# Reshaping a three-helix minibinder against a DUF982 domain

## The target and its site

The target was a DUF982 domain-containing protein from Mesorhizobium, possibly shown here as a single domain of the full protein. DUF stands for "domain of unknown function".

Target sequence: MQDAFFAVPIIVETEITGEFRALSSASEAAIFMMERWPESRGPRFQAALQACTGLLSIAEHVENARRAFLTAAKEAGLNVKSVCKGRCSIAPLS

The site combined a greasy center with charged edges. Target residues I31, M34, F45, L49 and L55 offered hydrophobic surface, while E35, E39 and R41 supplied charge.

The binder was an 85-residue minibinder built from three helices.

Starting design: QNKSEKFRKKIRELFLEFIKDLQDYKKDPKKKKAKKALKNIAERLIDALDTFLDMFKDEKKKSEKKIREIYKELKDLLKKFLKKL

Folding the sequences together gives this model.
């Protein structure tokens, strides 16, 4: 077990316009940061990478990693869509 | 170009191994085998990052420059982590 799953996935636009990726866990977020992050990184990138890789203290909470990713993403100008800005919609069946 | 992509895929593989070993270490931090495996993979990942940074240091593409900068940041994080380990 032990991948740290977010309560609400992060929905982030990739470097391909119109393409969005759902990041459901800290490790998925870390891989996105390594492979698909934009050129305009801000100073919060390193803290977010550290949080998402689990290199922080043992008392680390996955929601801290989610918040750190979102802060770094906003700073970098990434288009992030949160499904739970007050209400969550689940996609229909099939 | 193909060489850079191939190398980046290798670094991704090492990174995933590092994450797995880190999670195993966190389950039982007192276990010497888990700590030793984690240290070993972290050092291998750092070596791979260093090799990439040297091999592709002259690439001028913005996408390649971004990747090198991110790899430098990851290497710094890993080195700080190893000091605490």
């Amino acid at each position: 077990m032990q991948d740290a799953f977010f309560a609400v996935p992060i929905i982030v636009e990739t470097e391909i316009t119109g393409e969005f990726r759902a990041l459901s866990s800290a490790s998925e977020a870390a891989i996105f940061m390594m492979e698909r992050w934009p050129e305009s990184r801000g100073p919060r990138f390193q803290a977010a990478l550290q949080a998402c890789t689990g290199l922080l203290s043992i008392a680390e909470h996955v929601e801290n990693a989610r918040r750190a990713f979102l802060t770094a993403a906003k700073e970098a100008g990434l288009n992030v869509k949160s499904v739970c800005k007050g209400r969550c919609s689940i996609a229909p069946l099939s | 170009q193909n060489k850079s992509e191939k190398f980046r895929k290798k670094i991704r593989e090492l990174f995933l191994e590092f994450i797995k070993d880190l999670q195993d270490y966190k389950k039982d931090p007192k276990k010497k085998k888990a700590k030793k495996a984690l240290k070993n993979i972290a050092e291998r990942l750092i070596d791979a990052l260093d090799t990439f940074l040297d091999m592709f240091k002259d690439e001028k593409k913005k996408s390649e420059k971004k990747i090198r900068e991110i790899y430098k940041e990851l290497k710094d994080l890993l080195k700080k982590f190893l000091k605490k380990l």

Helices 1 and 3 of the binder faced the target; helix 2 made no contact with it. From helix 1, F15 lay against A30, I31, M34 and T53, F18 reached L55, and R12 paired with E35. From helix 3, I70 sat among M34, R41 and F45, E69 and E73 formed salt bridges with R41, and L77 and F81 covered L49, Q50 and L55.

Every structure and every binding effect described here is a model's prediction, not an experimental finding.

Each variant below was built on the incumbent, the best design up to that point.

## K66E

The first swap was K66E, on helix 3. If the binder underwent it, the complex was predicted to form far less readily, so the starting design remained the incumbent. K66 had used its side chain to hydrogen-bond the backbone of the target's W37, and it also lay against E39. With glutamate there, the model found no reliable placement for the residue. A likely reason is charge: the swap put an acid beside the target's own acidic E39.

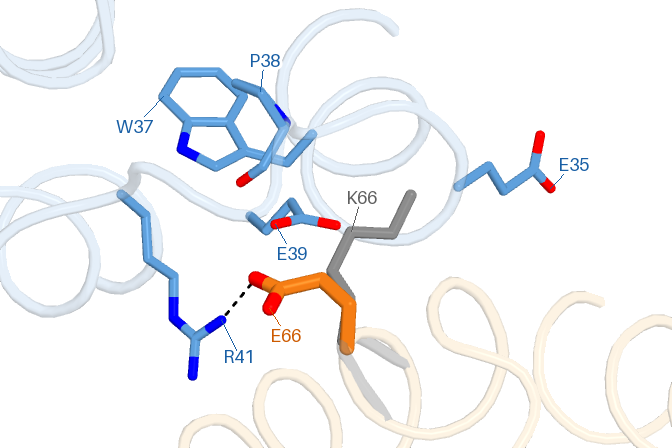
Close-up of K66E, with the old side chain in gray, the new one in orange and target residues E35, W37, P38, E39 and R41 in blue. Each close-up shows one of several predicted models, with close polar atoms joined by dashes; the text goes by what most predictions agree on, which may be fewer bonds.

## I19V

The next variant carried I19V, on helix 1. Its recognition of the target was predicted to be much improved over the incumbent, and V19 was carried forward. I19 had touched the target's S27 and T53; the shorter valine kept only S27. Elsewhere, the binder's Y25 gained a contact with I58. Valine may simply have fitted better by being smaller, but one contact lost and one gained do not account for so large an effect.

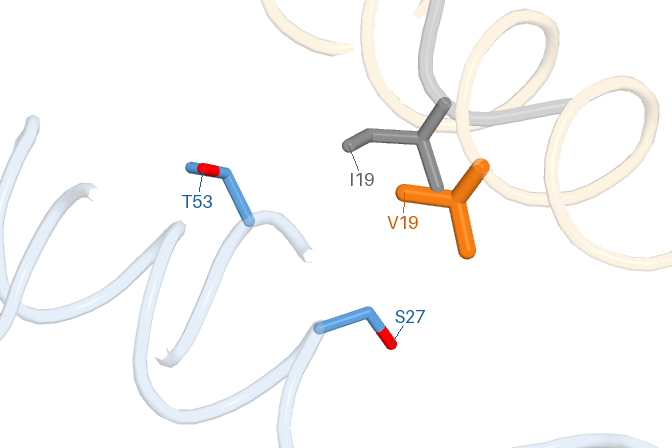
Close-up of I19V, with target residues S27 and T53.

## R8Y

R8Y changed a residue near the start of helix 1. Scoring against the target placed it far below the incumbent, a predicted loss that left R8 in place. Neither the arginine nor the tyrosine made a steady contact with the target. The swap did remove a positive charge, but the contacts do not explain the result.

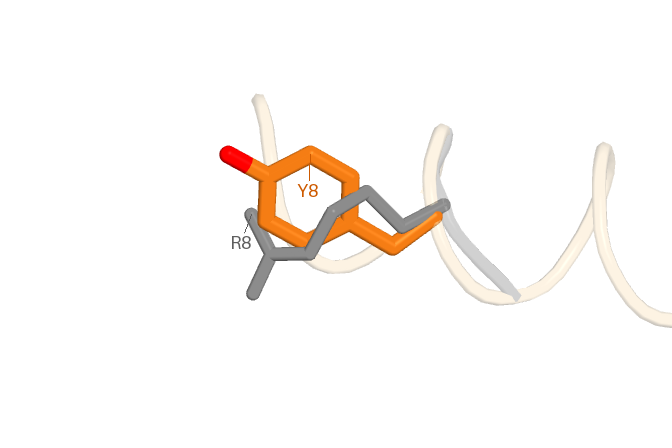
Close-up of R8Y, where no target residue is close enough to be drawn.

## Y71F

Y71F, on helix 3, removed a single hydroxyl group and kept the aromatic ring. Our calculations indicated that it strongly disfavored complex formation with the target, and the incumbent kept Y71. The tyrosine had no steady target contact to lose, and the phenylalanine could not be placed with confidence. The cause remains open.

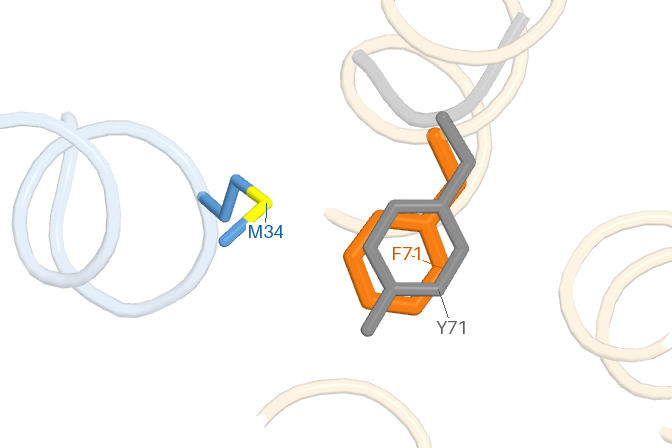
Close-up of Y71F, with target residue M34.

## E73N

E73N replaced an acidic side chain on helix 3 with a neutral one. When it was modeled, the complex was strongly destabilized, and E73 was retained. The glutamate had formed a salt bridge with the target's R41 and rested against F45. The asparagine had no dependable modeled position. Since asparagine carries no charge, losing the ion pair with R41 is a reasonable explanation.

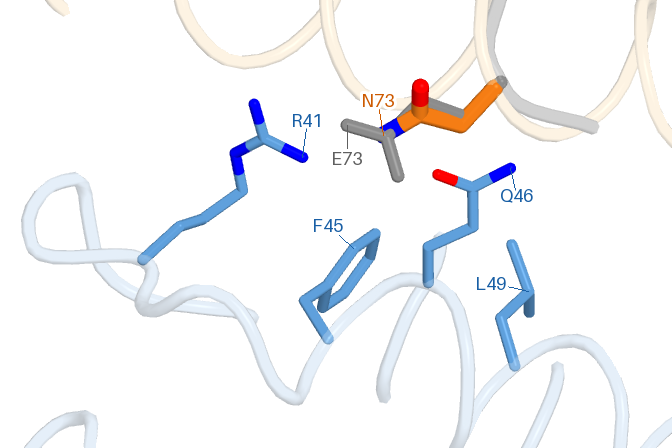
Close-up of E73N, with target residues R41, F45, Q46 and L49.

## F56Y with R68A

This variant combined F56Y on helix 2 with R68A on helix 3. The modeled complex suggested that the pair tightened binding to the target relative to the incumbent, and both swaps were carried forward. None of the four side chains, old or new, had a steady contact with the target. Any benefit was therefore probably indirect, and the two contributions cannot be separated.

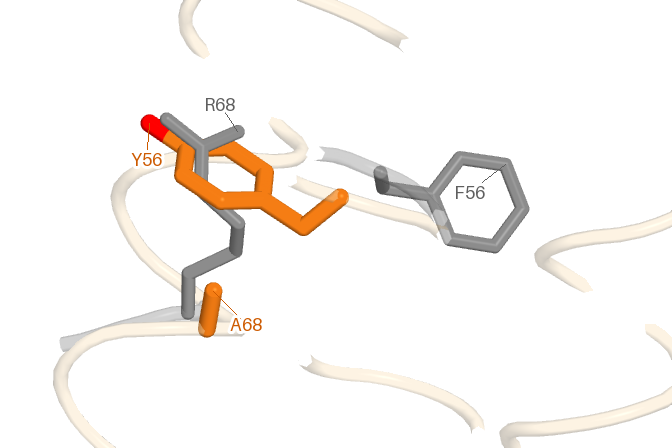
Close-up of F56Y and R68A, where no target residue is close enough to be drawn.

## L77Q with L85N

Here L77Q, on helix 3, was paired with L85N, in the loop at the binder's C-terminal end. If the binder underwent both swaps, its complex was expected to form far less readily, so both leucines stayed. L77 had lain against the target's L49 and Q50, whereas L85 had touched nothing on the target. Neither new residue was confidently placed. Putting a polar side chain against L49 may have contributed, but the pair was never split.

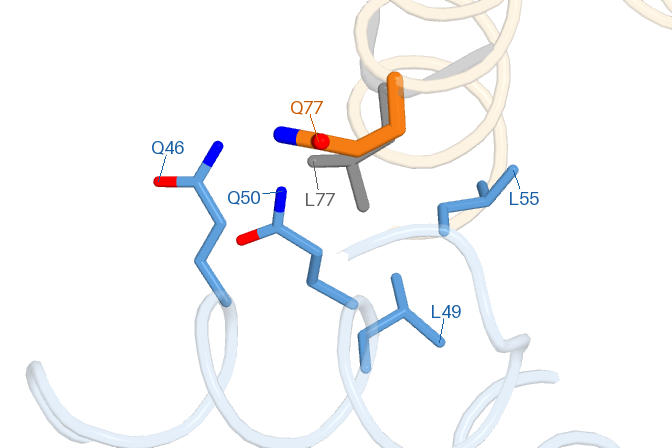
Close-up of L77Q, with the variant laid onto the earlier design's pose and target residues Q46, L49, Q50 and L55.

## F18L with K26I

F18L and K26I both fell on helix 1. In this variant, recognition of the target was predicted to be much poorer than in the incumbent, which kept F18 and K26. F18 had covered the target's L55, and the smaller leucine left only a marginal contact there. At position 26, lysine and isoleucine both rested on I58. The contact change therefore points toward position 18, without clearing K26I.

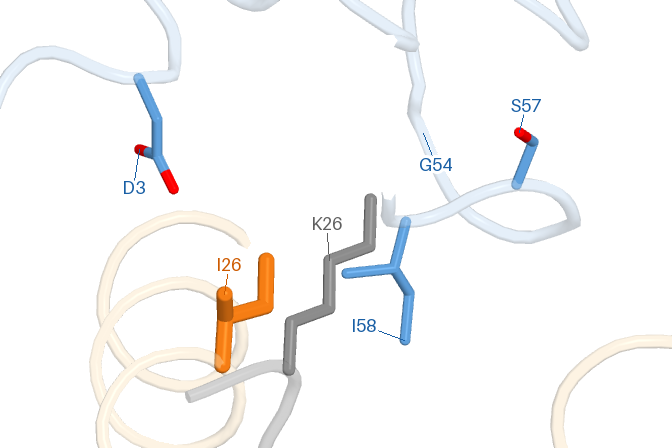
Close-up of K26I, with target residues D3, G54, S57 and I58.

## S63K with L74W

S63K and L74W both changed helix 3. Scoring against the target placed the variant above the incumbent, a predicted gain, and both swaps were carried forward. Position 63 had no steady contact before or after. L74 had only grazed its surroundings, whereas W74 settled firmly against the target's M34 and T53, as a larger aromatic surface might. P29 also gained I58 and Y71 gained M34, while F15 lost M34, L16 lost I31 and V19 lost S27. The tryptophan is the likelier contributor, though it was not tested alone.

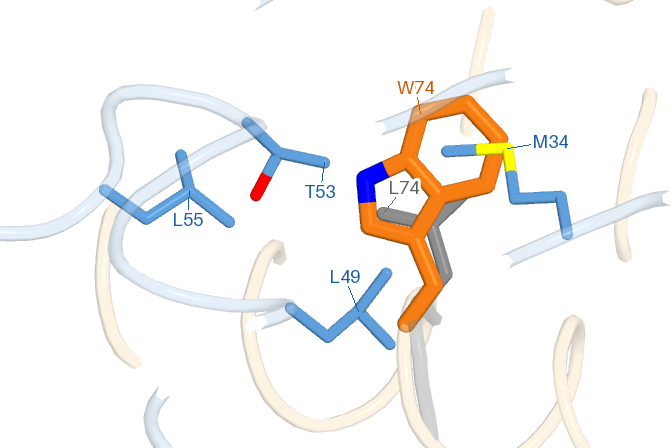
Close-up of L74W, with target residues M34, L49, T53 and L55.

## R12N with I70W

This variant joined R12N on helix 1 to I70W on helix 3. Our calculations indicated that the pair strongly disfavored complex formation with the target, so R12 and I70 remained. R12 had contacted I31 and formed a salt bridge with E35; I70 had sat among M34, R41 and F45. Neither replacement could be placed reliably. Asparagine cannot supply arginine's charge, and tryptophan is much bulkier than isoleucine, so either swap could have done the harm.

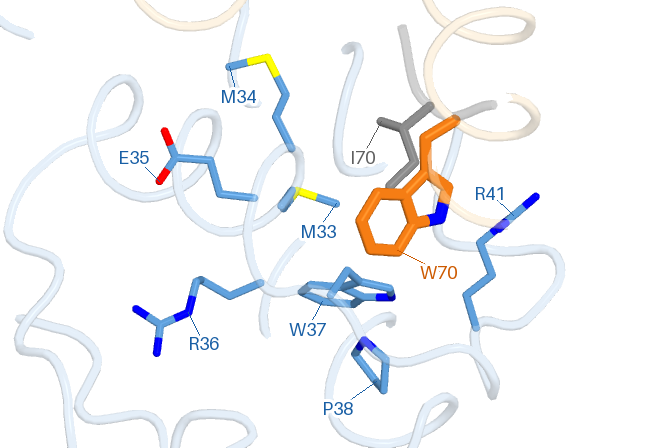
Close-up of I70W, with target residues M33, M34, E35, R36, W37, P38 and R41.

## L78F

L78F enlarged a hydrophobic residue on helix 3. When it was modeled, the complex was strongly destabilized, and L78 stayed in the incumbent. Yet F78 kept the leucine's contact with the target's L55 and added one with T53. Nearby, W74 no longer packed against T53, although it gained a hydrogen bond with T53 and a contact with L49; K66 also regained E39. Phenylalanine's extra bulk may have disturbed W74, but a count of contacts alone would not have predicted this loss.

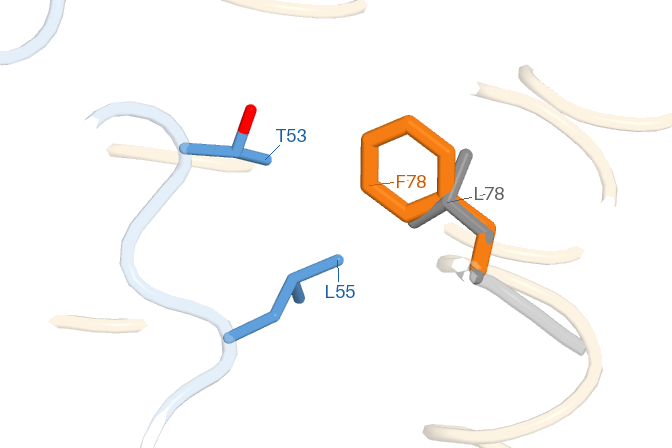
Close-up of L78F, with target residues T53 and L55.

## L22I

L22I exchanged one branched hydrophobic residue for another of the same size on helix 1. The modeled complex suggested that it left binding to the target about the same as in the incumbent, and L22 was kept. Both side chains rested on the target's G54. K26 regained a side-chain hydrogen bond to the backbone of G54, with no clear predicted benefit. The similar size and greasiness of the two residues fit the neutral result.

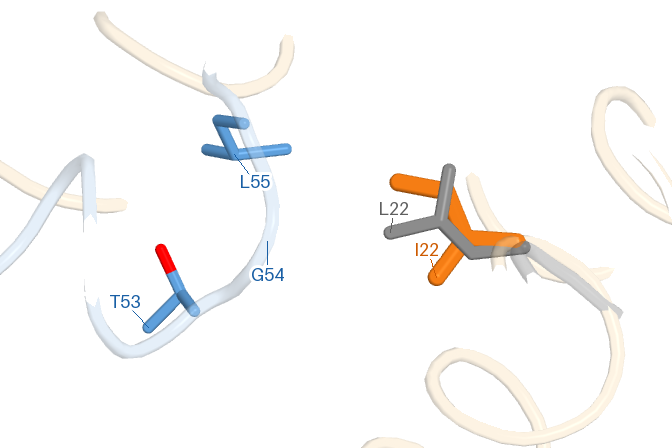
Close-up of L22I, with target residues T53, G54 and L55.

## F18A

F18A tested position 18 on its own. If the binder underwent this swap, its complex was predicted to form far less readily, and F18 was retained. Alanine lost the contact with the target's L55 altogether. P29 also let go of I58, while W74 picked up L49. The simplest inference is that alanine was too small to cover L55.

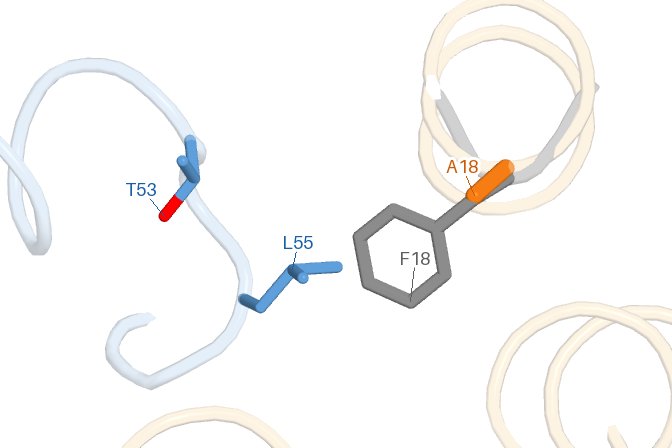
Close-up of F18A, with target residues T53 and L55.

## F15Q with F81L

F15Q on helix 1 was combined with F81L on helix 3. In this variant, recognition of the target was predicted to be much poorer than in the incumbent, so both phenylalanines stayed. F15 had packed against S27, A30, I31 and T53, and F81 had covered L55. Neither new side chain had a trustworthy position. Glutamine's polarity suits the greasy part of that surface badly, but the share owed to F81L is unknown.

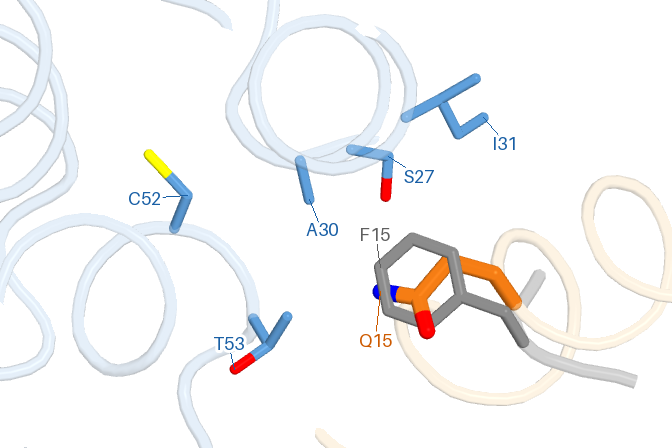
Close-up of F15Q, with target residues S27, A30, I31, C52 and T53.

## K20N

K20N swapped a charged residue on helix 1 for a shorter, neutral, polar one. Scoring against the target placed it above the incumbent, a predicted improvement, and N20 was carried forward. K20 had made no steady contact. N20 lay against M1 and Q2 in the target's N-terminal loop, and hydrogen-bonded Q2 through both its side chain and its own backbone. L16 gained M1, V19 gained D3 and Q23 gained Q2. Asparagine's ability to form polar bonds with Q2 offers a direct explanation.

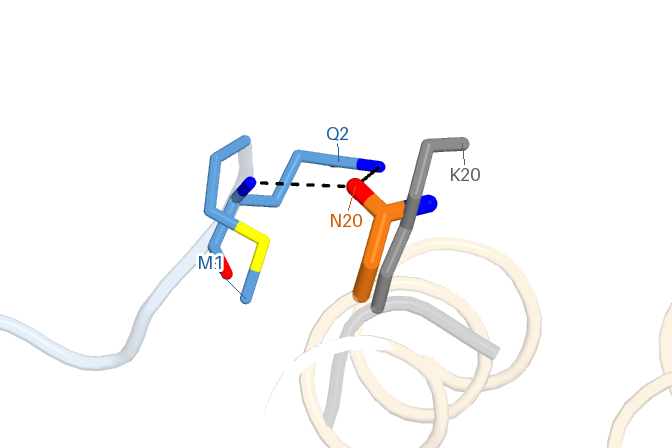
Close-up of K20N, with target residues M1 and Q2.

## N20G with I70T

N20G on helix 1 was tried together with I70T on helix 3. Our calculations indicated that the pair disfavored complex formation with the target, and the incumbent kept N20 and I70. Glycine, lacking a side chain, only grazed M1 and Q2 and lost the hydrogen bonds. Q23 lost D3, and D24 and K27 lost their hydrogen bonds with Q2. T70 kept M34, F45 and L49 but gave up R41, while K66 gained E39. Most of the lost contacts lay around position 20, yet the two effects remain entangled.

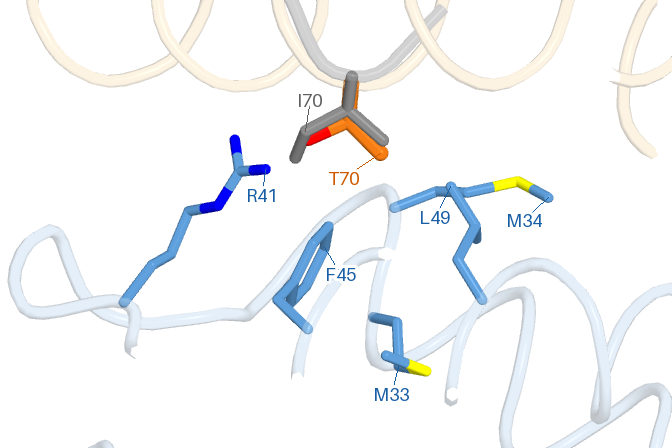
Close-up of I70T, with target residues M33, M34, R41, F45 and L49.

## Q23M with W74L

The last variant paired Q23M on helix 1 with W74L on helix 3. When it was modeled, the complex was strongly destabilized, and neither swap was kept. Q23 had rested on Q2 and D3; M23 made only slight contact with Q2 and A4. L74 likewise lost the tryptophan's firm hold on M34 and T53. L16 and V19 left M1 and D3 for I31 and S27, F15 regained M34, and N20 lost its side-chain bond to Q2's backbone. Leucine's smaller surface is one plausible reason, but Q23M may have contributed.

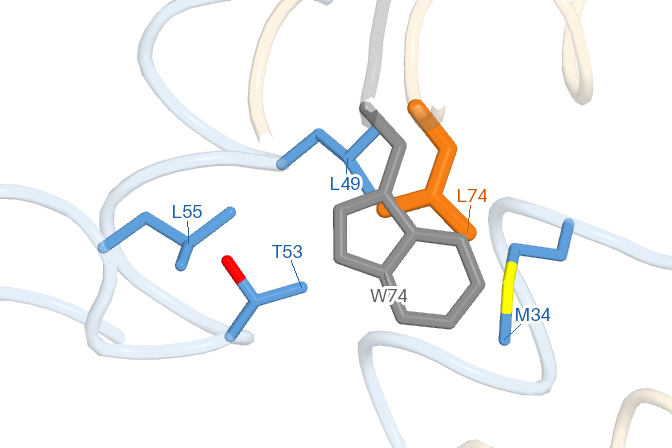
Close-up of W74L, with target residues M34, L49, T53 and L55.

## The design that emerged

The overall best was the K20N variant, which also carried I19V, F56Y, R68A, S63K and L74W. It was predicted to bind far better than the starting design.

Final design: QNKSEKFRKKIRELFLEFVNDLQDYKKDPKKKKAKKALKNIAERLIDALDTFLDMYKDEKKKKEKKIAEIYKEWKDLLKKFLKKL

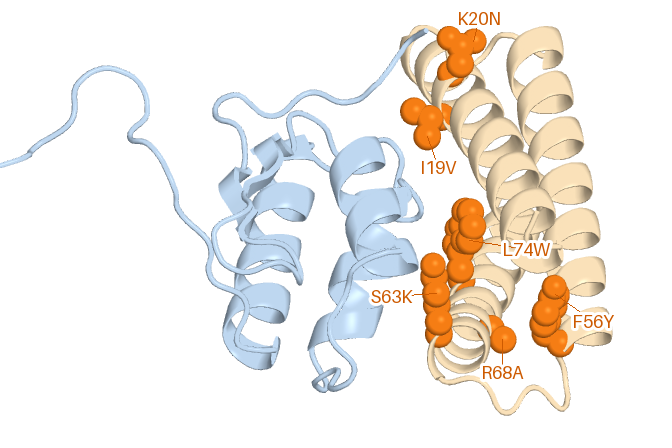
The whole final complex, with the target in pale blue, the binder in pale orange and the side chains that differ from the start as orange spheres.

## What this target wants from a binder

The predictions favor a greasy core flanked by matched charges. On helix 1, position 18 calls for phenylalanine over the target's L55: alanine failed alone, and leucine failed alongside K26I. F15 appears to serve the neighboring surface, and valine was preferred to isoleucine at 19. On helix 3, tryptophan at 74 is favored against M34 and T53, though it was always tested with a partner. Position 70 seems to want isoleucine, since tryptophan and threonine both came out worse in paired variants. Position 78 favors leucine over phenylalanine, even though the larger ring made more contacts.

At the edges, the binder should answer charge with its opposite: E73 toward R41, and a basic residue at 66 near E39. R12 toward E35 fits the same pattern, with less certainty. Asparagine at 20 is favored for its polar bonds with Q2 in the N-terminal loop.

The predictions advise against acid beside E39, the loss of E73's charge, and small side chains over L55. Polar groups facing the greasy center also look risky, though they were tested only in pairs. R8 and Y71 are best left alone, for reasons the contacts do not reveal.